# Mutating a minibinder against an Ascaridoidea MIT domain-containing protein

The target is an MIT domain-containing protein from Ascaridoidea.

Target sequence: MNTGGIHRLNSPLKNYDNFNCAYRKSKEIVFEAVNLDEKSNRTDESKKREVMDLYRKGIKQFETALKYAKMAVPLEKSDEVEKHRVAIEKNLRSTQGRLNDLGNFCKDF

Starting binder sequence: SDEEERRRVLEEERREKEELIEEFEFSPEEAKKVESLFSDGMSEALAKGGSVSELKRAWLEVKHRIRRIKFKKDFEEHMLN

Predicted starting complex, target first:
Amino acid sequence: MNTGGIHRLNSPLKNYDNFNCAYRKSKEIVFEAVNLDEKSNRTDESKKREVMDLYRKGIKQFETALKYAKMAVPLEKSDEVEKHRVAIEKNLRSTQGRLNDLGNFCKDF
Amino acid sequence: SDEEERRRVLEEERREKEELIEEFEFSPEEAKKVESLFSDGMSEALAKGGSVSELKRAWLEVKHRIRRIKFKKDFEEHMLN
Repeated sequence: MNTGGIHRLNSPLKNYDNFNCAYRKSKEIVFEAVNLDEKSNRTDESKKREVMDLYRKGIKQFETALKYAKMAVPLEKSDEVEKHRVAIEKNLRSTQGRLNDLGNFCKDF
Repeated sequence: SDEEERRRVLEEERREKEELIEEFEFSPEEAKKVESLFSDGMSEALAKGGSVSELKRAWLEVKHRIRRIKFKKDFEEHMLN
């Protein structure tokens, strides 16, 4: 039953469902990361690590959503998906930037 | 190394803060939060002796927190409609 990439051609509705699932997960994960980040201080390496892990998970969901955004979706969902795709690309870049800043944060503390 | 140099560093940092507020297009409420972060950070550095090195280190900390505010603002505007 191994057909390689062929059995992964999903219907437009399935592509939309997968996109929407990844989009919702990315929002939930990054929202949690932002709240934890706001509560973290420079001396709590355990919490800092937790915040960075959440941002990494959110980035993975952004990338998953972008993968599905390139696939065929129902015509009536096309504008919605494109609007969210643009937002995801902007927030992927800014989230990667925040993750990098945290990784470089305060080496003398 | 003297009081004049510390004052020049503080004035430069204050100017950089104003530039970030303008660049990031912070609302008056957000700008007030940035002012509080700056005031608290610089006051803490001055309480530790206020060396040029401490003032610069404190400013780097304040900048990271200002950038966190910008990141949260962008996330809320683009993802949490």

All structures, and all judgments of stronger, weaker or unchanged binding, are computed rather than measured.

## E61G and R68S

Both mutations lie in helix 3 of the binder. E61 forms a salt bridge with target R42. R68 hydrogen-bonds to the backbone of target D37 and lies against D37, E38 and the similarly charged R98.

The pair is predicted to be neutral, and the starting design is retained. G61 and S68 only graze the target, while binder F71 and F75 gain contacts with target V30 and K27, respectively. The lost interactions may be worth little, or their loss may be offset by relief of the repulsion from R98.

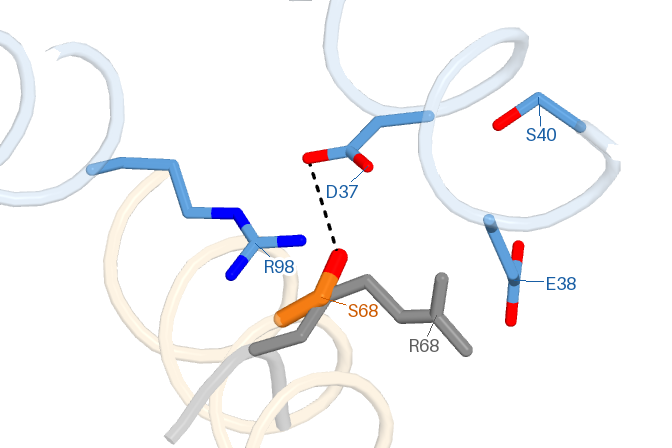
R68S beside target D37, E38 and R98, with the old side chain gray, the new one orange and target residues blue. The close-ups each come from a single predicted structure, whose polar contacts are dashed; only those that persist from model to model count as bonds in the text.

## F71H and D74I

In the same helix, F71 rests against target V34, Y55, S94, T95 and R98, while D74 just reaches target N91.

The calculation strongly favors this mutant, which becomes the best design so far. H71 gives up V34 but adds hydrogen bonds to Y55 and S94, and I74 packs against S94. Histidine plausibly suits this hydroxyl-rich patch by offering polar atoms on a flat ring, although either mutation could account for the gain.

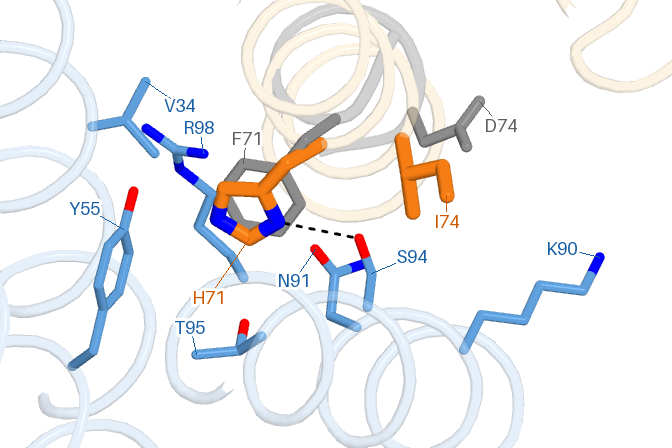
F71H and D74I with target Y55, N91, S94, T95 and R98.

## R67F and I74A

Binder R67 makes marginal contact with target D101, and I74 sits against target S94.

Predicted affinity is much lower with these mutations, and neither is kept. F67 lies against D101, while A74 scarcely reaches N91 and S94. Lost bulk at position 74 is one likely cause, and a nonpolar ring beside a carboxylate is another.

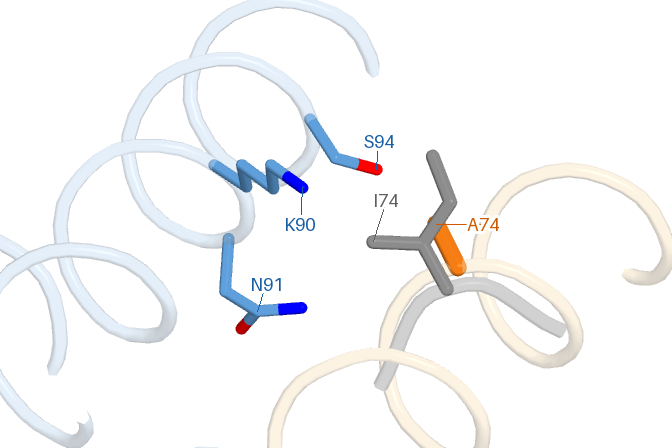
I74A with target K90, N91 and S94.

## R57I and H78Y

These positions lie toward opposite ends of helix 3, where R57 contacts target F109 and H78 contacts target A87 and K90.

By the score, the mutant is comparable to the best design so far, which stands. I57 has no persistent target contact, and Y78 keeps the partners of the histidine. The contact from position 57 appears dispensable, and the two rings seem to serve about equally.

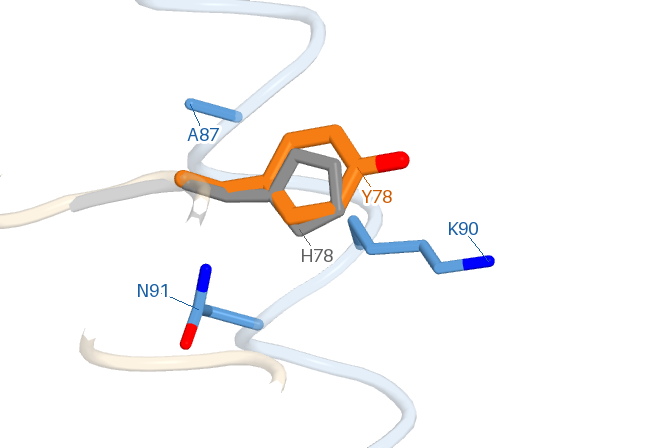
H78Y near target A87, K90 and N91.

## R68V and F75L

Binder R68 still spans target D37, E38 and R98, and F75 covers target K27, V30 and F31.

This combination is disfavored by the calculation and is dropped. V68 retains only E38. L75 contacts V30, F31, V34 and N91 but not K27, and binder M79 loses target A87 and I88. The smaller side chains may fit less well, but their effects cannot be separated here.

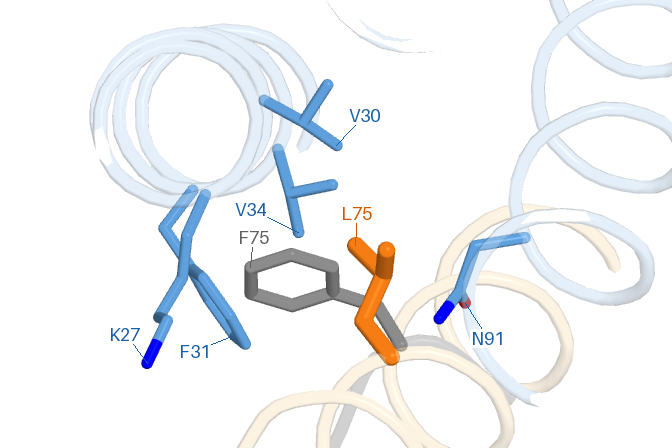
F75L among target K27, V30, F31, V34 and N91.

## F75M and M79F

This mutant exchanges two binder residues one turn apart. F75 touches target K27, V30 and F31, while M79 nestles among target Y23, K27, A87, I88 and N91.

The exchange is predicted to be strongly deleterious and is not adopted. M75 touches V30 and N91, and F79 only K27 and F31. Since the composition is unchanged, the result suggests that the placement of each shape matters beyond overall hydrophobicity.

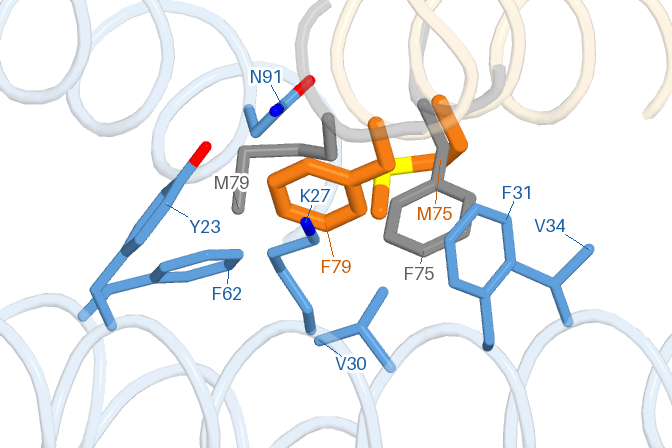
F75M and M79F with target Y23, K27, V30, F31 and N91.

## M79I

Here binder M79 changes alone. Its side chain bridges target Y23 and K27 on one side and A87, I88 and N91 on the other.

Predicted affinity is lower, so methionine stays. I79 keeps K27, A87 and N91 but loses Y23 and I88. A shorter, β-branched side chain probably cannot match the reach of flexible methionine.

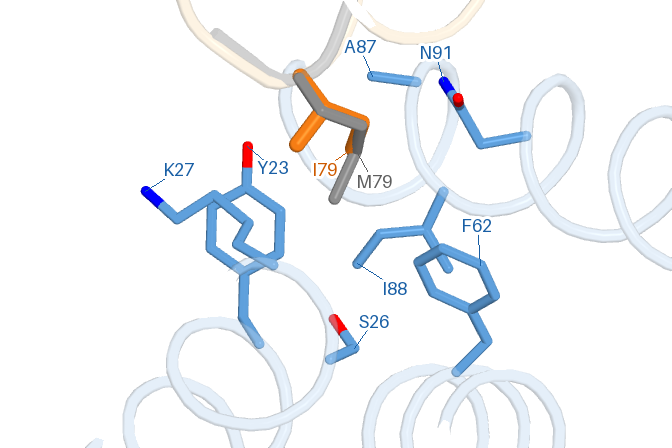
M79I among target Y23, K27, A87, I88 and N91.

## K72I and I74L

Binder K72 lies along target V34 and E38, forming a salt bridge with the latter. I74 contacts target S94.

The mutant is inferior by the score and is set aside. I72 keeps both neighbors but cannot pair with the charge, and L74 spreads over K90, N91 and S94. The missing salt bridge is a plausible cause, though leucine may also fit less well despite its wider contacts.

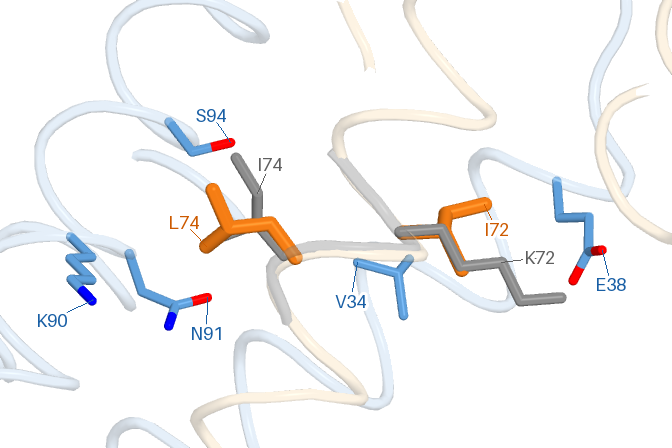
K72I and I74L with target V34, E38, K90, N91 and S94.

## R68K and H71I

Binder R68 hydrogen-bonds to the backbone of target D37, and H71 to target Y55 and S94.

The calculation strongly disfavors the pair, and it is discarded. Neither new side chain can be placed reliably, so contacts cannot explain the result. On chemical grounds H71I is the likelier cause, since lysine preserves a charge whereas isoleucine removes both a ring and its polar atoms.

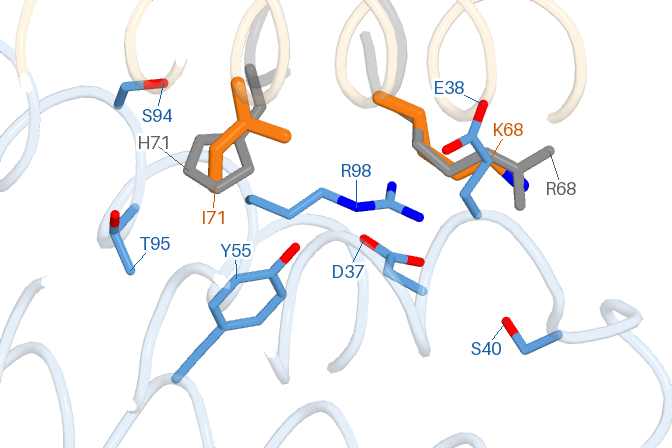
R68K and H71I with target D37, E38, Y55, S94 and R98.

## H78T

Near the binder's C terminus, H78 leans on target A87 and K90.

The mutation is predicted to be beneficial and joins F71H and D74I in the best design so far. T78 keeps A87, leaves K90 and forms a hydrogen bond to target N91. This bond from a short polar side chain likely supplies the gain, which comes even though binder M79 loses target I88.

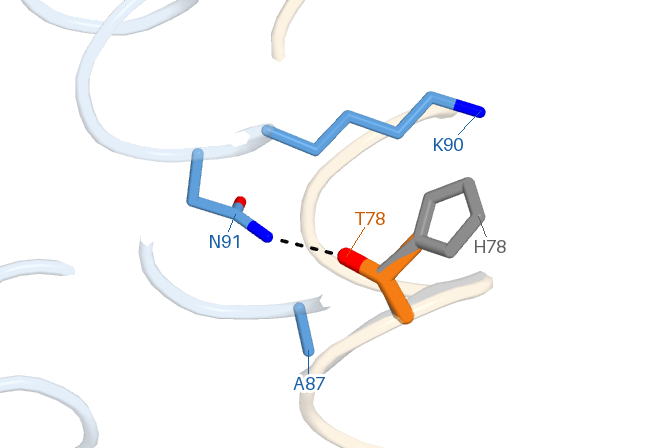
H78T beside target A87, K90 and N91.

## K33R and H71E

K33, in binder helix 2, has no lasting contact with the target. H71 now contacts target Y55, S94, T95 and R98, with a hydrogen bond to S94.

This mutant is far inferior by the score and is not retained. R33 likewise makes no lasting contact, which points to position 71. E71 touches only S94 and R98 and brings its negative charge near target D101, so repulsion probably compounds the lost packing and hydrogen bonding.

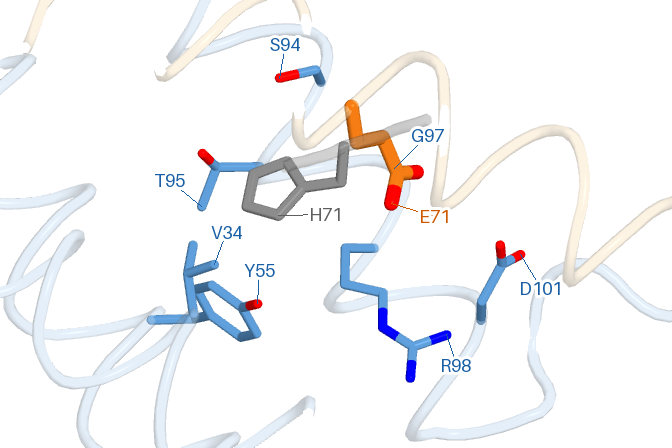
H71E with target Y55, S94, T95, R98 and D101.

## H71A

Alanine removes the ring of binder H71, which lies against target Y55, S94, T95 and R98.

Predicted affinity is far lower, and histidine is kept. A71 reaches only R98, and new contacts elsewhere, including a salt bridge from binder R67 to target D101, do not compensate. This single mutation isolates the importance of the histidine side chain. Together with the other variants, it suggests that the site prefers a ring capable of hydrogen bonding.

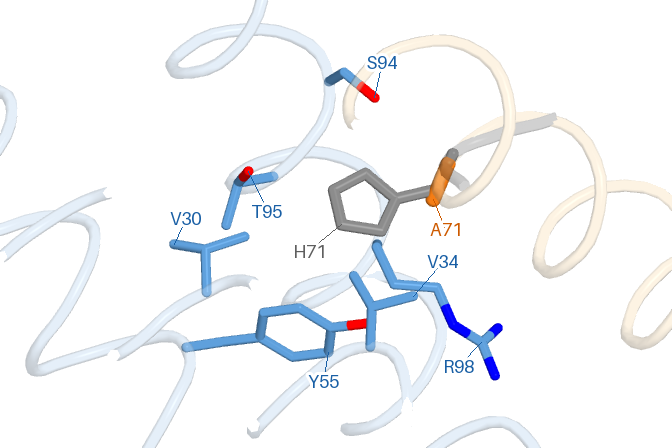
H71A with target Y55, S94, T95 and R98.

## K72R and F75L

Binder K72 touches target V34 and pairs with target E38, while F75 rests on target K27, V30 and F31.

Together the mutations are predicted to be deleterious, and both are dropped. R72 preserves the salt bridge and adds a hydrogen bond to target N35. L75 gains a backbone hydrogen bond to N91 but again loses K27, and binder M79 again loses target A87. Because arginine keeps the interactions of lysine, leucine is the more probable liability.

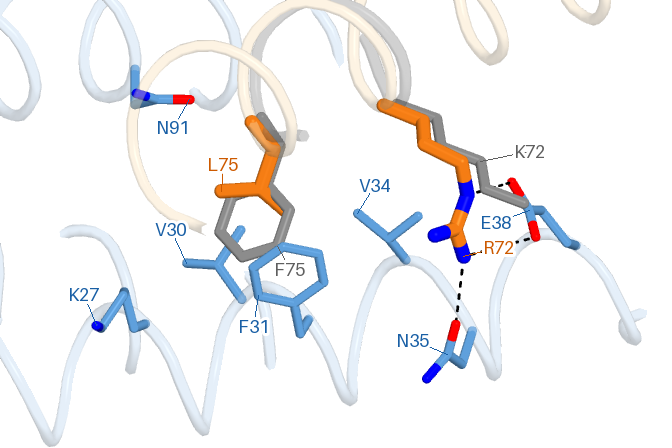
K72R and F75L with target K27, V30, F31, N35, E38 and N91.

## E61I and R68V

Binder E61 now lies against target R42 and F105. R68 contacts target D37, E38 and R98 and bonds to the D37 backbone.

Predicted affinity is essentially unchanged, and the best design so far stands. I61 and V68 keep the same packing partners, although the bond to D37 disappears. That bond seems inessential, and the tolerance of valine here suggests that F75L caused the earlier decline of the R68V and F75L pair.

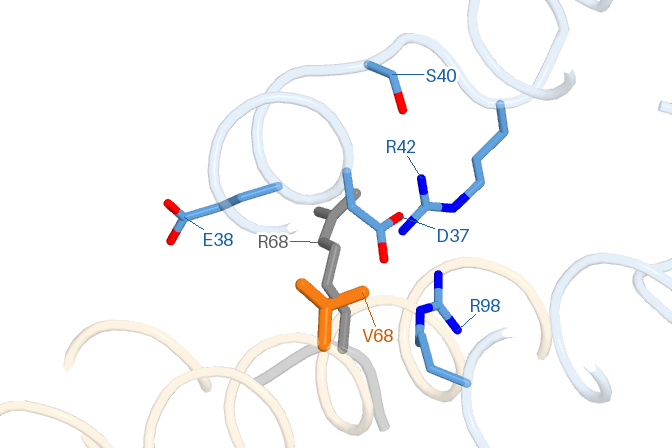
R68V near target D37, E38, R42 and R98.

## H64D and R68F

Both binder residues border target R98. H64 hydrogen-bonds to it and also touches target D101, L102 and F105, while R68 holds a positive charge close to it.

The calculation favors this mutant, and both mutations are carried forward. D64 forms a salt bridge with R98 and keeps F105. F68 packs against V34, D37, E38 and R98, while binder R65 takes over the bond to the D37 backbone, itself approaching R98. Giving R98 an acidic partner and an uncharged neighbor plausibly helps, but neither mutation is tested alone.

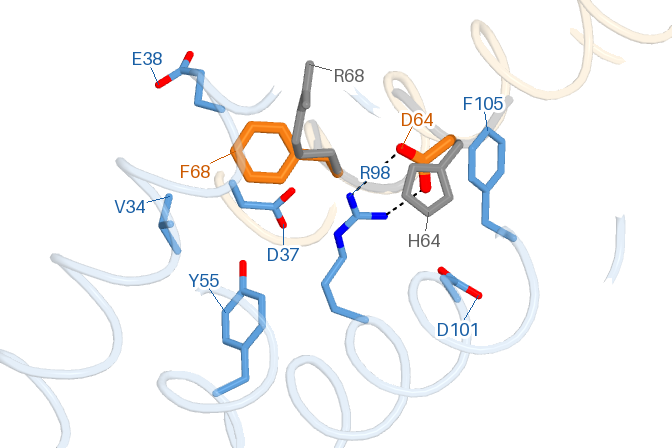
H64D and R68F with target V34, D37, E38, R98 and F105.

## E61I

In the updated binder, E61 still contacts target R42 and F105.

The mutation is predicted to be neutral, so glutamate remains. I61 keeps F105 and trades R42 for F109. As the earlier glycine and isoleucine mutants also suggest, this position seems to need no particular charge or size.

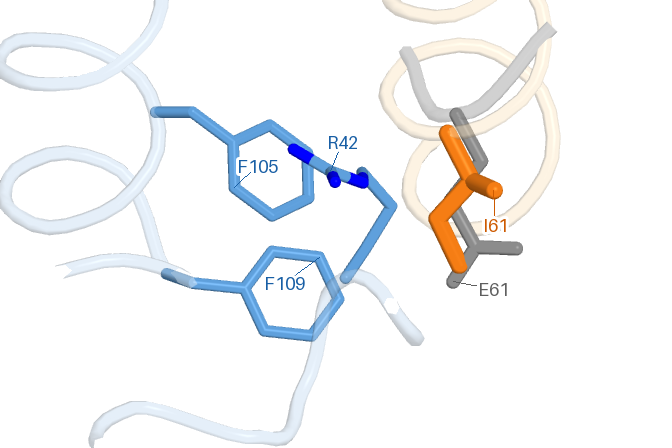
E61I with target R42, F105 and F109.

## F75L and T78I

Binder F75 lies over target K27, V30 and F31. T78 touches target A87 and hydrogen-bonds to target N91.

The double mutant is inferior by the score and is not kept. L75 trades K27 for V34. I78 loses the hydrogen bond and contacts Y23, K27, A87, I88 and N91, while binder M79 loses Y23, A87 and N91. Isoleucine thus appears to displace its neighbor, although F75L could also explain the decline.

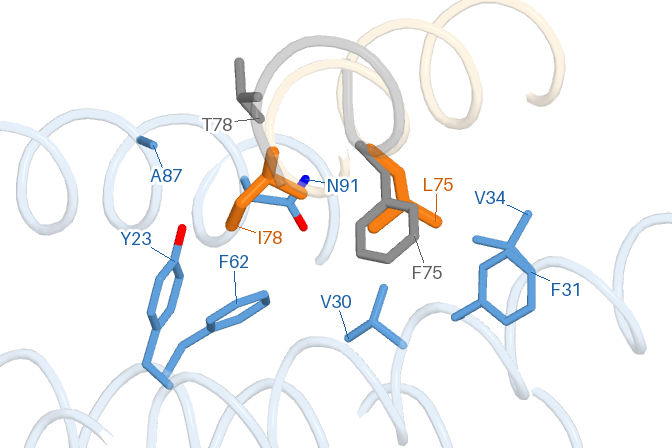
F75L and T78I with target Y23, V30, F31, V34, A87 and N91.

## H64D, R68F, F71H, D74I and H78T together

The best design overall carries these five mutations, all in helix 3. Its predicted affinity is much higher than that of the starting design, and its interface is modelled with confidence.

Final binder sequence: SDEEERRRVLEEERREKEELIEEFEFSPEEAKKVESLFSDGMSEALAKGGSVSELKRAWLEVKDRIRFIKHKKIFEETMLN

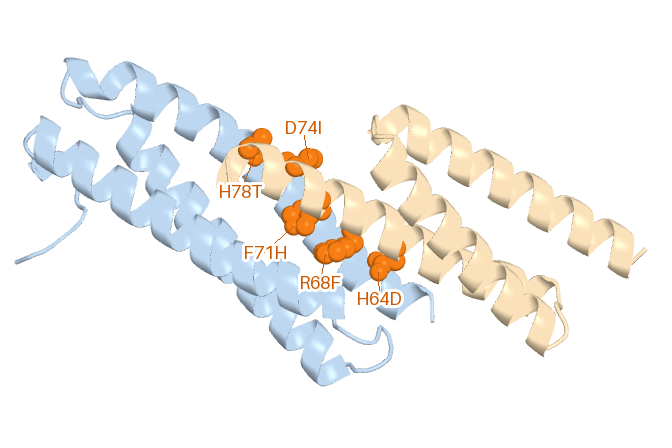
The final complex, with the target pale blue, the binder pale orange and the side chains that differ from the start as orange spheres.

## What the predictions favor against this target

The calculations favor a helical face that combines shaped hydrophobic side chains with well-placed polar groups. Single mutations give the clearest evidence. They support histidine at binder position 71, within hydrogen-bonding reach of target Y55 and S94; threonine at 78, bonding to target N91; and a long, flexible methionine at 79, reaching toward target Y23.

Paired mutations support the remaining preferences less directly. These are aspartate at 64 and phenylalanine at 68 around target R98, a positive residue at 72 opposite target E38, isoleucine at 74 against target S94, and phenylalanine at 75 over target K27, V30 and F31. Binder positions 57 and 61 appear tolerant.

The predictions argue against small, aliphatic or acidic residues at 71, isoleucine at 79, and exchanging the residues at 75 and 79. Leucine at 75 is present only in disfavored mutants, and alanine at 74 and loss of the charge at 72 are also suspect. A side chain that touches more of the target does not necessarily raise predicted affinity, particularly if it gives up a hydrogen bond or takes a neighbor's place.